Designing a minibinder against prolyl 4-hydroxylase subunit alpha-1-like

The target is prolyl 4-hydroxylase subunit alpha-1-like from the nasuta subgroup. The site consists mostly of loops around a short helical stretch, and mixes hydrophobic side chains with acidic ones.

Target sequence: MEQISMDPDIFVFHNVISSAEIAILDREMEAFLVPAKVATPEGEKVSSYRTVKSVRLPHVNVSREVNLLAVRLHKRMSDLSDFNLDSYSDVMQVLKYDFGGHASIHNDYFKNSSSEDRIATILFYLNDVSSGGGTVFFDLNLTVQPEPGKAVLWYNLNLDTFDYEERNIHASCPVKIGSKFALTQWVLEHRQMFNRPCLRPPKLRQYK

Starting binder sequence: MPDIVDDFIDSGLSADDFLRFLRRNGINPSREDVQSFLEYVRSNADDPRLRRRLRRFFRHFPQRELRRFFRRAR

Co-folded model of the target and the binder:
């Protein structure tokens, strides 16, 4: 585990997914990827502001091998982070960005909505991207480059105040050459609140 | 409309009652964790960080169901 930012905390984990595990996903998930839709006042629509294909895991039509991989990834991330992730309840998104694929500047929540439940985000990079595809945190002047088996973890709440962590505003830069293959896990407050129920003063939590 | 966090704190819910509500809504913590959580909330009821966390948590559930449940527990 490597910490690449302090206040707000951002962590990088290397080699959390093996090349063999990535090959399983690459082989099996392409057939299930569909253009991602965004919510608008008029309903869900495909948008030029987010040009990505996606599918949720677990999925009814994926092989047992893919489902077992999801279980292993959730256990592995639970062991590496103080979260308790469960393949039945904690859905991951598989994402594929083709040439020009990107996600515009955003936070992972909308204020006063159920997406405020996203206490943290874990983004897994599944391949090398020949050019582009980095994750840029604009307010931190920080870029995380794609690397097979790498995960990046950031919090959507300020850990001192439990209010929004607006400094983690970010984008997925356009893919210029090649493609980008990723997994996203939103860590949900309503799933985590009772796993670590004590709220300690931030200094005590960080004292050791 | 009353603050949902005040309604929760004033309800006096037992761990068993809250655990049944959580299980009905797909959340299955241990009874011990729910008990520890309730004790922590009651000891820290005025902490604005805890209140923000609780308000965010409760927004995930149907508000009429929550308020009915908290009133019944009083």
């Amino acid at each position: 585990m490597e910490q690449i930012s302090m206040d707000p905390d951002i962590f990088v984990f290397h080699n959390v997914i093996s090349s063999a595990e990535i090959a399983i996903l690459d082989r099996e998930m392409e057939a299930f990827l569909v253009p991602a839709k965004v919510a608008t006042p008029e309903g869900e629509k495909v948008s030029s502001y987010r040009t990505v294909k996606s599918v949720r895991l677990p999925h009814v039509n994926v092989s047992r091998e893919v489902n077992l991989l999801a279980v292993r990834l959730h256990k592995r991330m639970s062991d590496l982070s103080d979260f308790n992730l469960d393949s039945y309840s904690d859905v991951m998104q598989v994402l594929k960005y083709d040439f020009g694929g990107h996600a515009s500047i955003h936070n992972d929540y909308f204020k006063n909505s159920s997406s405020e439940d996203r206490i943290a985000t874990i983004l897994f990079y599944l391949n090398d991207v020949s050019s582009g595809g980095g994750t840029v945190f604009f307010d931190l002047n920080l870029t995380v480059q794609p690397e097979p088996g790498k995960a990046v973890l950031w919090y959507n709440l300020n850990l001192d105040t439990f209010d929004y962590e607006e400094r983690n505003i970010h984008a997925s830069c356009p893919v210029k050459i090649g493609s980008k293959f990723a997994l996203t896990q939103w860590v949900l407050e309503h799933r985590q609140m009772f796993n670590r129920p004590c709220l300690r003063p931030p200094k005590l939590r960080q004292y050791k | 409309m009353p603050d949902i966090v005040d309604d929760f704190i004033d309800s006096g819910l037992s761990a068993d009652d809250f655990l049944r509500f959580l299980r009905r809504n797909g959340i299955n913590p241990s009874r011990e964790d729910v008990q520890s959580f309730l004790e922590y909330v009651r000891s820290n009821a005025d902490d604005p960080r805890l209140r923000r966390r609780l308000r965010r948590f409760f927004r995930h559930f149907p508000q009429r169901e929550l308020r009915r449940f908290f009133r019944r527990a009083r």

All structures and binding outcomes here are computed, and none is measured experimentally. The binder has 74 residues, so every residue numbered above 100 belongs to the target.

The starting design is our first lead. Its Phe18, Leu22, Ile27, Pro29, Phe37 and Phe57 gather around target Phe194, while the arginines of its fourth helix reach toward target Glu116, Phe162 and Glu189. Each round applies its swaps to the current lead, the best design so far.

Round 1. What happens when two arginines in helix 4 become uncharged, with Arg49Val + Arg53Tyr? Prediction: computed binding goes down. In the current lead, Arg49 rests against target Thr161 and Phe162, while Arg53 touches Phe162 and Met193 and forms a salt bridge with Glu189. Neither replacement can pair with an acid, which may matter, but the variant has no dependable pose to inspect.

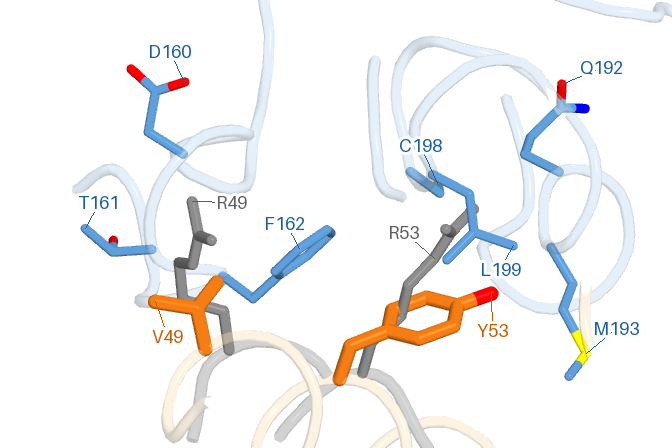
Arg49Val + Arg53Tyr, with old side chains in gray, new ones in orange, and target residues including Thr161, Phe162 and Met193 in blue. These views use one predicted model apiece and draw its polar contacts as dashes; the discussion ignores those that don't recur across predictions.

Round 2. How does Asp33Trp + Tyr40Gly + Arg52Gln fare? Prediction: it scores far below the current lead. In helix 3, Asp33 only grazes target Phe194, and Tyr40 lies against Cys198 and Leu199. Arg52 hydrogen-bonds to the backbone of target Thr161. Glycine removes a side chain and tends to loosen helices, a plausible cost, though the new arrangement is uncertain.

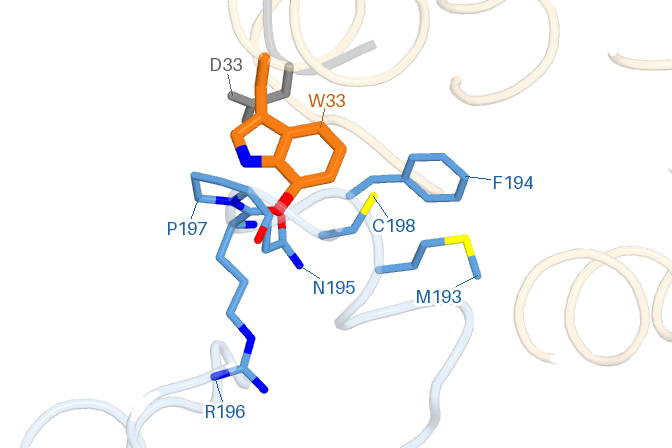
Asp33Trp beside target Phe194 and Asn195.

Round 3. What should we expect from Phe37Arg + Arg49Glu + Phe57Trp? Prediction: modelled affinity decreases. Both phenylalanines, from helices 3 and 4, press against target Met193 and Phe194. A charge and a larger ring may suit this hydrophobic patch poorly, but position 49 also reverses its charge, and the variant cannot be placed reliably.

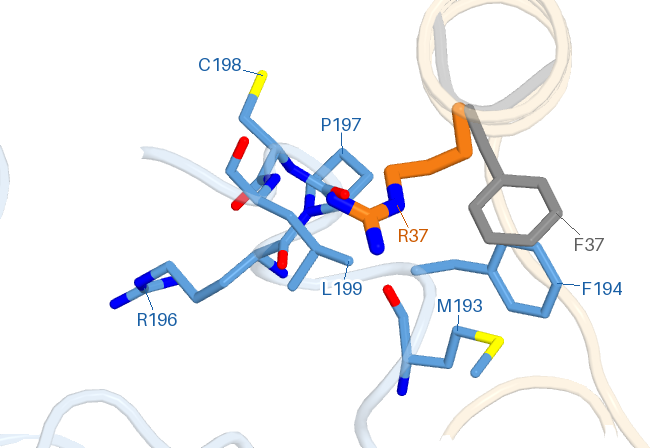
Phe37Arg laid onto the earlier design's pose, near target Met193, Phe194 and Pro197.

Round 4. Where does Phe18Ile + Arg52Phe + Arg59Tyr take us? Prediction: it underperforms the current lead in silico. Phe18 in helix 2 touches target Phe194, Arg52 bonds to the Thr161 backbone, and Arg59 pairs with Glu116. The new aromatic rings probably cannot reproduce the arginines' polar contacts, although no trustworthy pose confirms this.

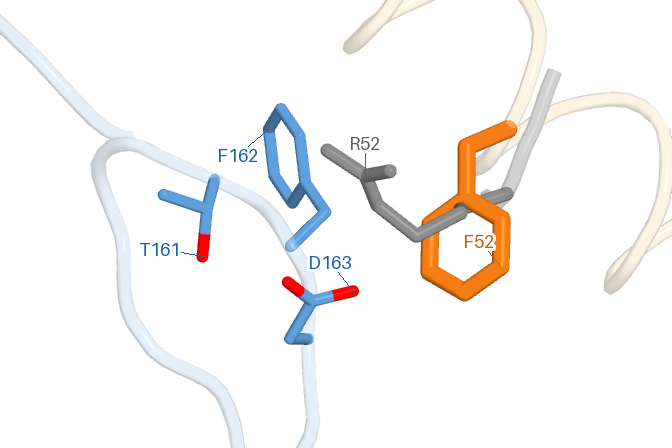
Arg52Phe beside target Thr161, Phe162 and Asp163.

Round 5. What does Ile9Phe + Arg59Val do? Prediction: computed binding is reduced. Position 9 in helix 1 makes no lasting target contact with either side chain. Val59 merely brushes target Glu116, where arginine forms a salt bridge. Binder Arg52 gains a bridge to Asp163, apparently too little to compensate, though an effect of Phe9 on the fold remains possible.

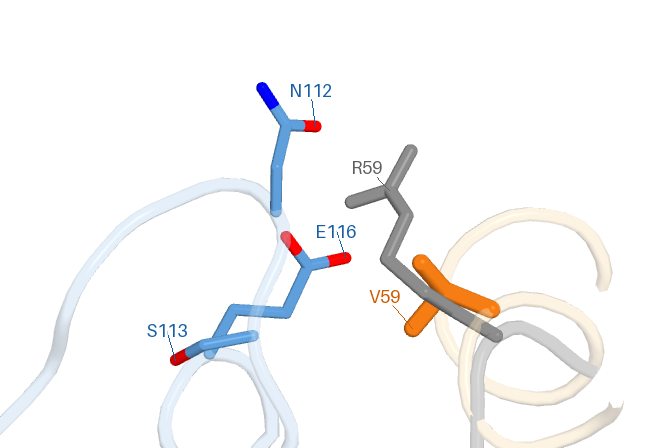
Arg59Val near target Asn112, Ser113 and Glu116.

Round 6. How about Tyr40Phe + Arg52Pro + Arg53Leu? Prediction: expected affinity decreases sharply. Tyr40, beside target Cys198 and Leu199, loses only its hydroxyl. The other swaps remove the groups that bond to target Thr161 and Glu189, and proline may also distort helix 4. With no reliable pose, these causes remain inferences.

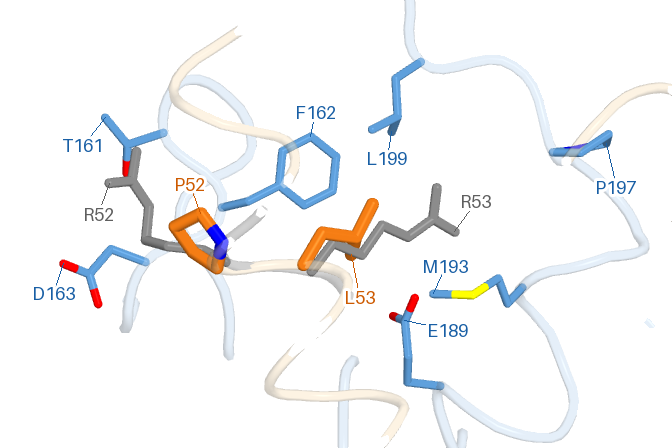
Arg52Pro + Arg53Leu laid onto the earlier design's pose, near target Thr161, Phe162 and Glu189.

Round 7. What follows from Arg56Ser + Phe57Trp + His60Arg, further along helix 4? Prediction: computed binding goes down steeply. Arg56 reaches target Glu116, Leu157 and the Phe162 backbone, while Phe57 and His60 meet His190. Serine is probably too short for that reach, and the larger neighbors may crowd His190, but their placement is unresolved.

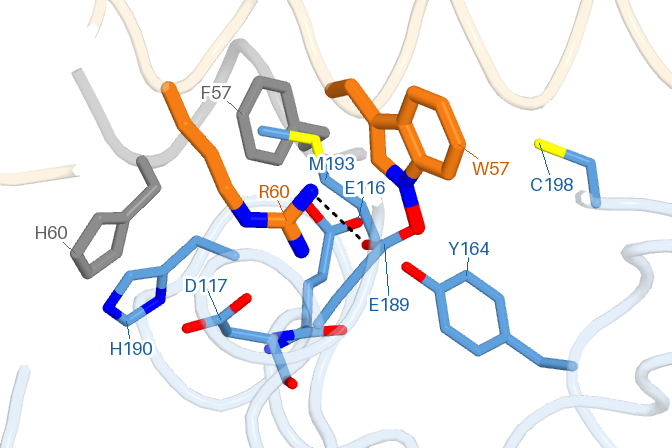
Phe57Trp + His60Arg near target Asp117, His190 and Met193.

Round 8. Which way does Arg49Glu + Arg59Gln move the design? Prediction: it scores far below the current lead. Arg49, which lies on target Thr161 and Phe162, becomes an acid, and target Glu116 loses its charged partner. No convincing pose emerges, but making helix 4 less positive plausibly suits these acidic loops poorly.

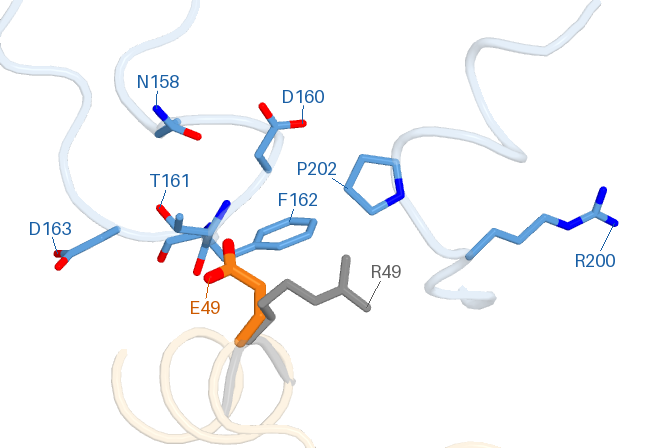
Arg49Glu laid onto the earlier design's pose, near target Asp160, Thr161 and Phe162.

Round 9. What comes of Ile27Leu + Asp33Gln? Prediction: modelled binding is improved, and this becomes the current lead. Loop residue 27 shifts from target His190 and Phe194 to Arg191. Where Asp33 hardly reaches Phe194, the longer, neutral Gln33 settles against it and hydrogen-bonds to Asn195. Binder Arg56 also picks up target Asp117. Glutamine's reach may help, but neither swap is tested alone.

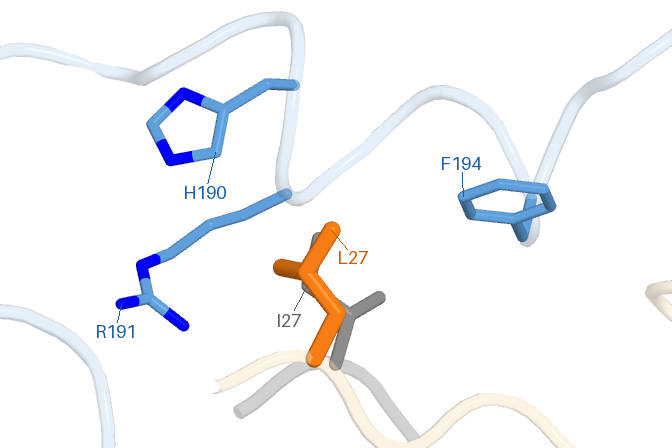
Ile27Leu beside target His190, Arg191 and Phe194.

Round 10. With Leu27 and Gln33 carried forward, how does Arg52Tyr + Arg53Tyr compare? Prediction: it underperforms by a wide margin in silico. In the current lead, Arg52 bonds to the target Thr161 backbone, while Arg53 pairs with Glu189 and bonds to the backbones of Arg196 and Pro197. Rigid, neutral tyrosines seem unlikely to rebuild that network, though their positions are uncertain.

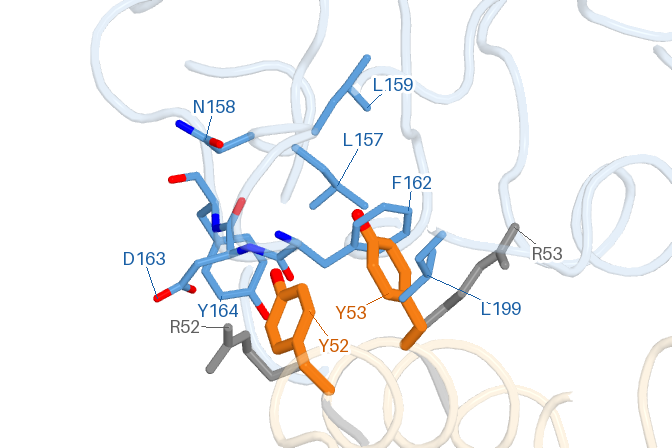
Arg52Tyr + Arg53Tyr laid onto the earlier design's pose, near target Phe162, Asp163 and Leu199.

Round 11. What is the effect of Phe18Tyr + Gln33Arg? Prediction: computed affinity decreases greatly. Both original residues touch target Phe194, and Gln33 also bonds to Asn195. A hydroxyl and a charge may be costly to bury around that ring, but there is no dependable pose to check.

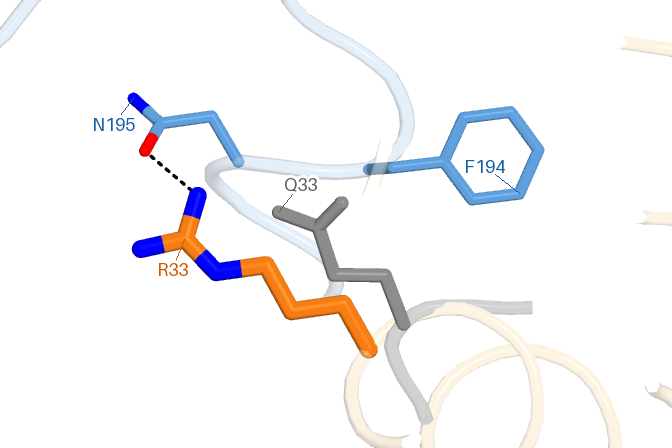
Gln33Arg beside target Phe194 and Asn195.

Round 12. Where does Phe37His + Arg59Val land? Prediction: it scores below the current lead. His37 keeps target Met193 and Phe194 but loses Pro197. Val59 gives up the Glu116 salt bridge and a hydrogen bond to Asn112. Elsewhere, binder Val34 gains Phe194 and Arg52 gains Phe162, while Leu27 leaves Arg191. As in round 5, the missing bridge is a reasonable suspect.

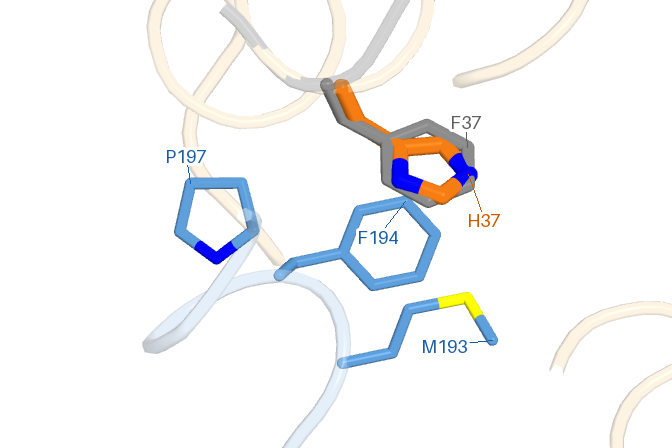
Phe37His beside target Met193, Phe194 and Pro197.

Round 13. What would you expect of Phe37Ile + Arg49Gln + His60Lys? Prediction: modelled binding is greatly reduced. Ile37 trades target Pro197 for Leu199, and Gln49 moves from Thr161 and Leu199 to Asp160. Lys60 forms a salt bridge with Asp117 but lacks histidine's contacts with Ser114 and His190. Binder Leu27 also loses Arg191, and backbone bonds around target Leu199 rearrange. These mixed changes do not readily explain so large a drop.

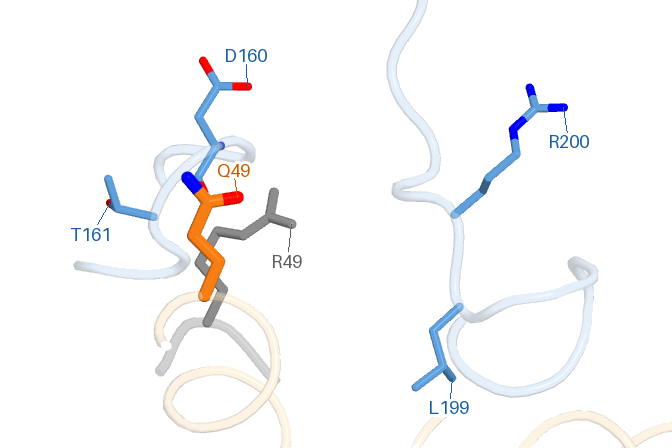
Arg49Gln near target Asp160, Thr161 and Leu199.

Round 14. How does the design respond to Phe37Thr + Arg52Lys + Phe69Leu? Prediction: computed binding is essentially unchanged, and the current lead stays. Thr37 keeps target Phe194 and Pro197 but loses Met193, while binder Val34 gains Phe194. Lys52 exchanges the Thr161 backbone bond for a salt bridge with Asp163. Position 69 in helix 5 has no stable target contact either way. The gains may offset the losses, which include Tyr40's packing against Leu199 and Arg56's against Glu116.

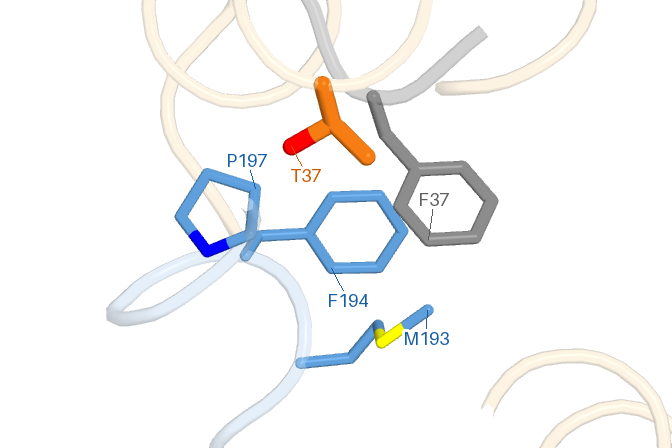
Phe37Thr beside target Met193, Phe194 and Pro197.

Round 15. What happens with Leu22Val + Val34Ile + Tyr40Gln? Prediction: modelled affinity increases greatly, making this the current lead. Val22 retains target Phe194, and the longer Ile34 adds a contact with that ring. Gln40 stays against Pro197 and Cys198, moving its hydrogen bond from the backbone of Leu199 to that of Cys198. Binder Asn44 and Asp47 now meet Leu199, Phe37 shifts from Pro197 to Cys198, and Arg53 loses its bond to Arg196. Fuller enclosure of Phe194 and a closer fit along this target loop may both contribute.

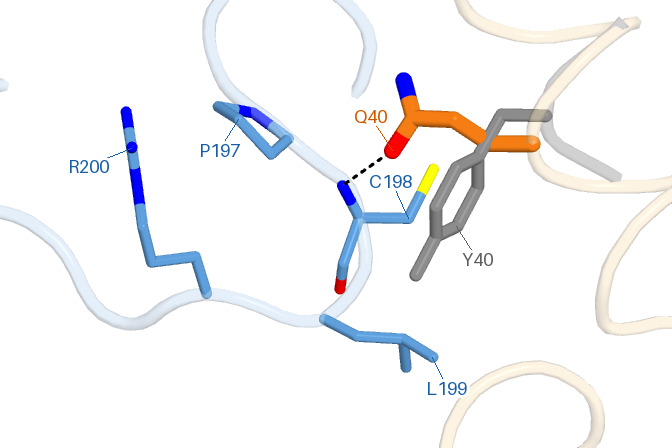
Tyr40Gln beside target Pro197, Cys198 and Leu199.

The best design overall carries Leu22Val + Ile27Leu + Asp33Gln + Val34Ile + Tyr40Gln, and its predicted binding is far above that of the start.

Final binder sequence: MPDIVDDFIDSGLSADDFLRFVRRNGLNPSREQIQSFLEQVRSNADDPRLRRRLRRFFRHFPQRELRRFFRRAR

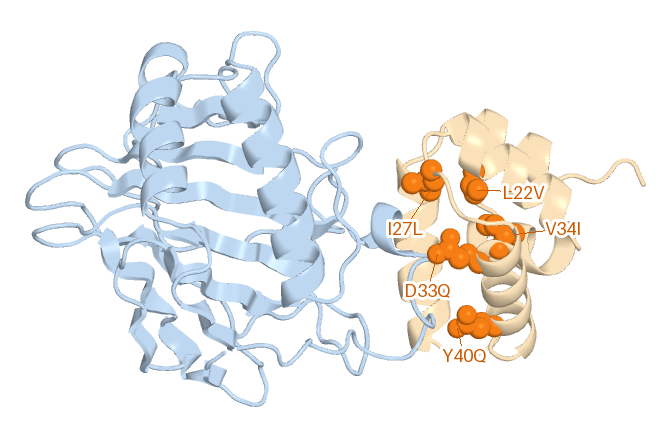
The whole final complex, with the target in pale blue, the binder in pale orange, and side chains that differ from the start as orange spheres.

What, then, does this target want? The predictions favor a hydrophobic pocket around target Phe194, built from binder Phe18, Val22, Pro29, Ile34, Phe37 and Phe57, with Leu27 nearby on Arg191. At its rim they favor glutamines at binder positions 33 and 40, whose neutral amides bond to target Asn195 and the nearby backbone. Along helix 4 they favor long, positive side chains: arginines at 49, 52, 53, 56 and 59, with His60 beside target Asp117 and His190. Lys52 and Thr37 appear tolerable in the combination tried.

The predictions weigh against removing the partners of target Glu116 and Glu189, placing an acid at binder position 49, adding charge or tryptophan around Phe194, and putting glycine or proline into the contacting helices. Because every swap comes with others, these preferences are firmer as patterns than as verdicts on single residues.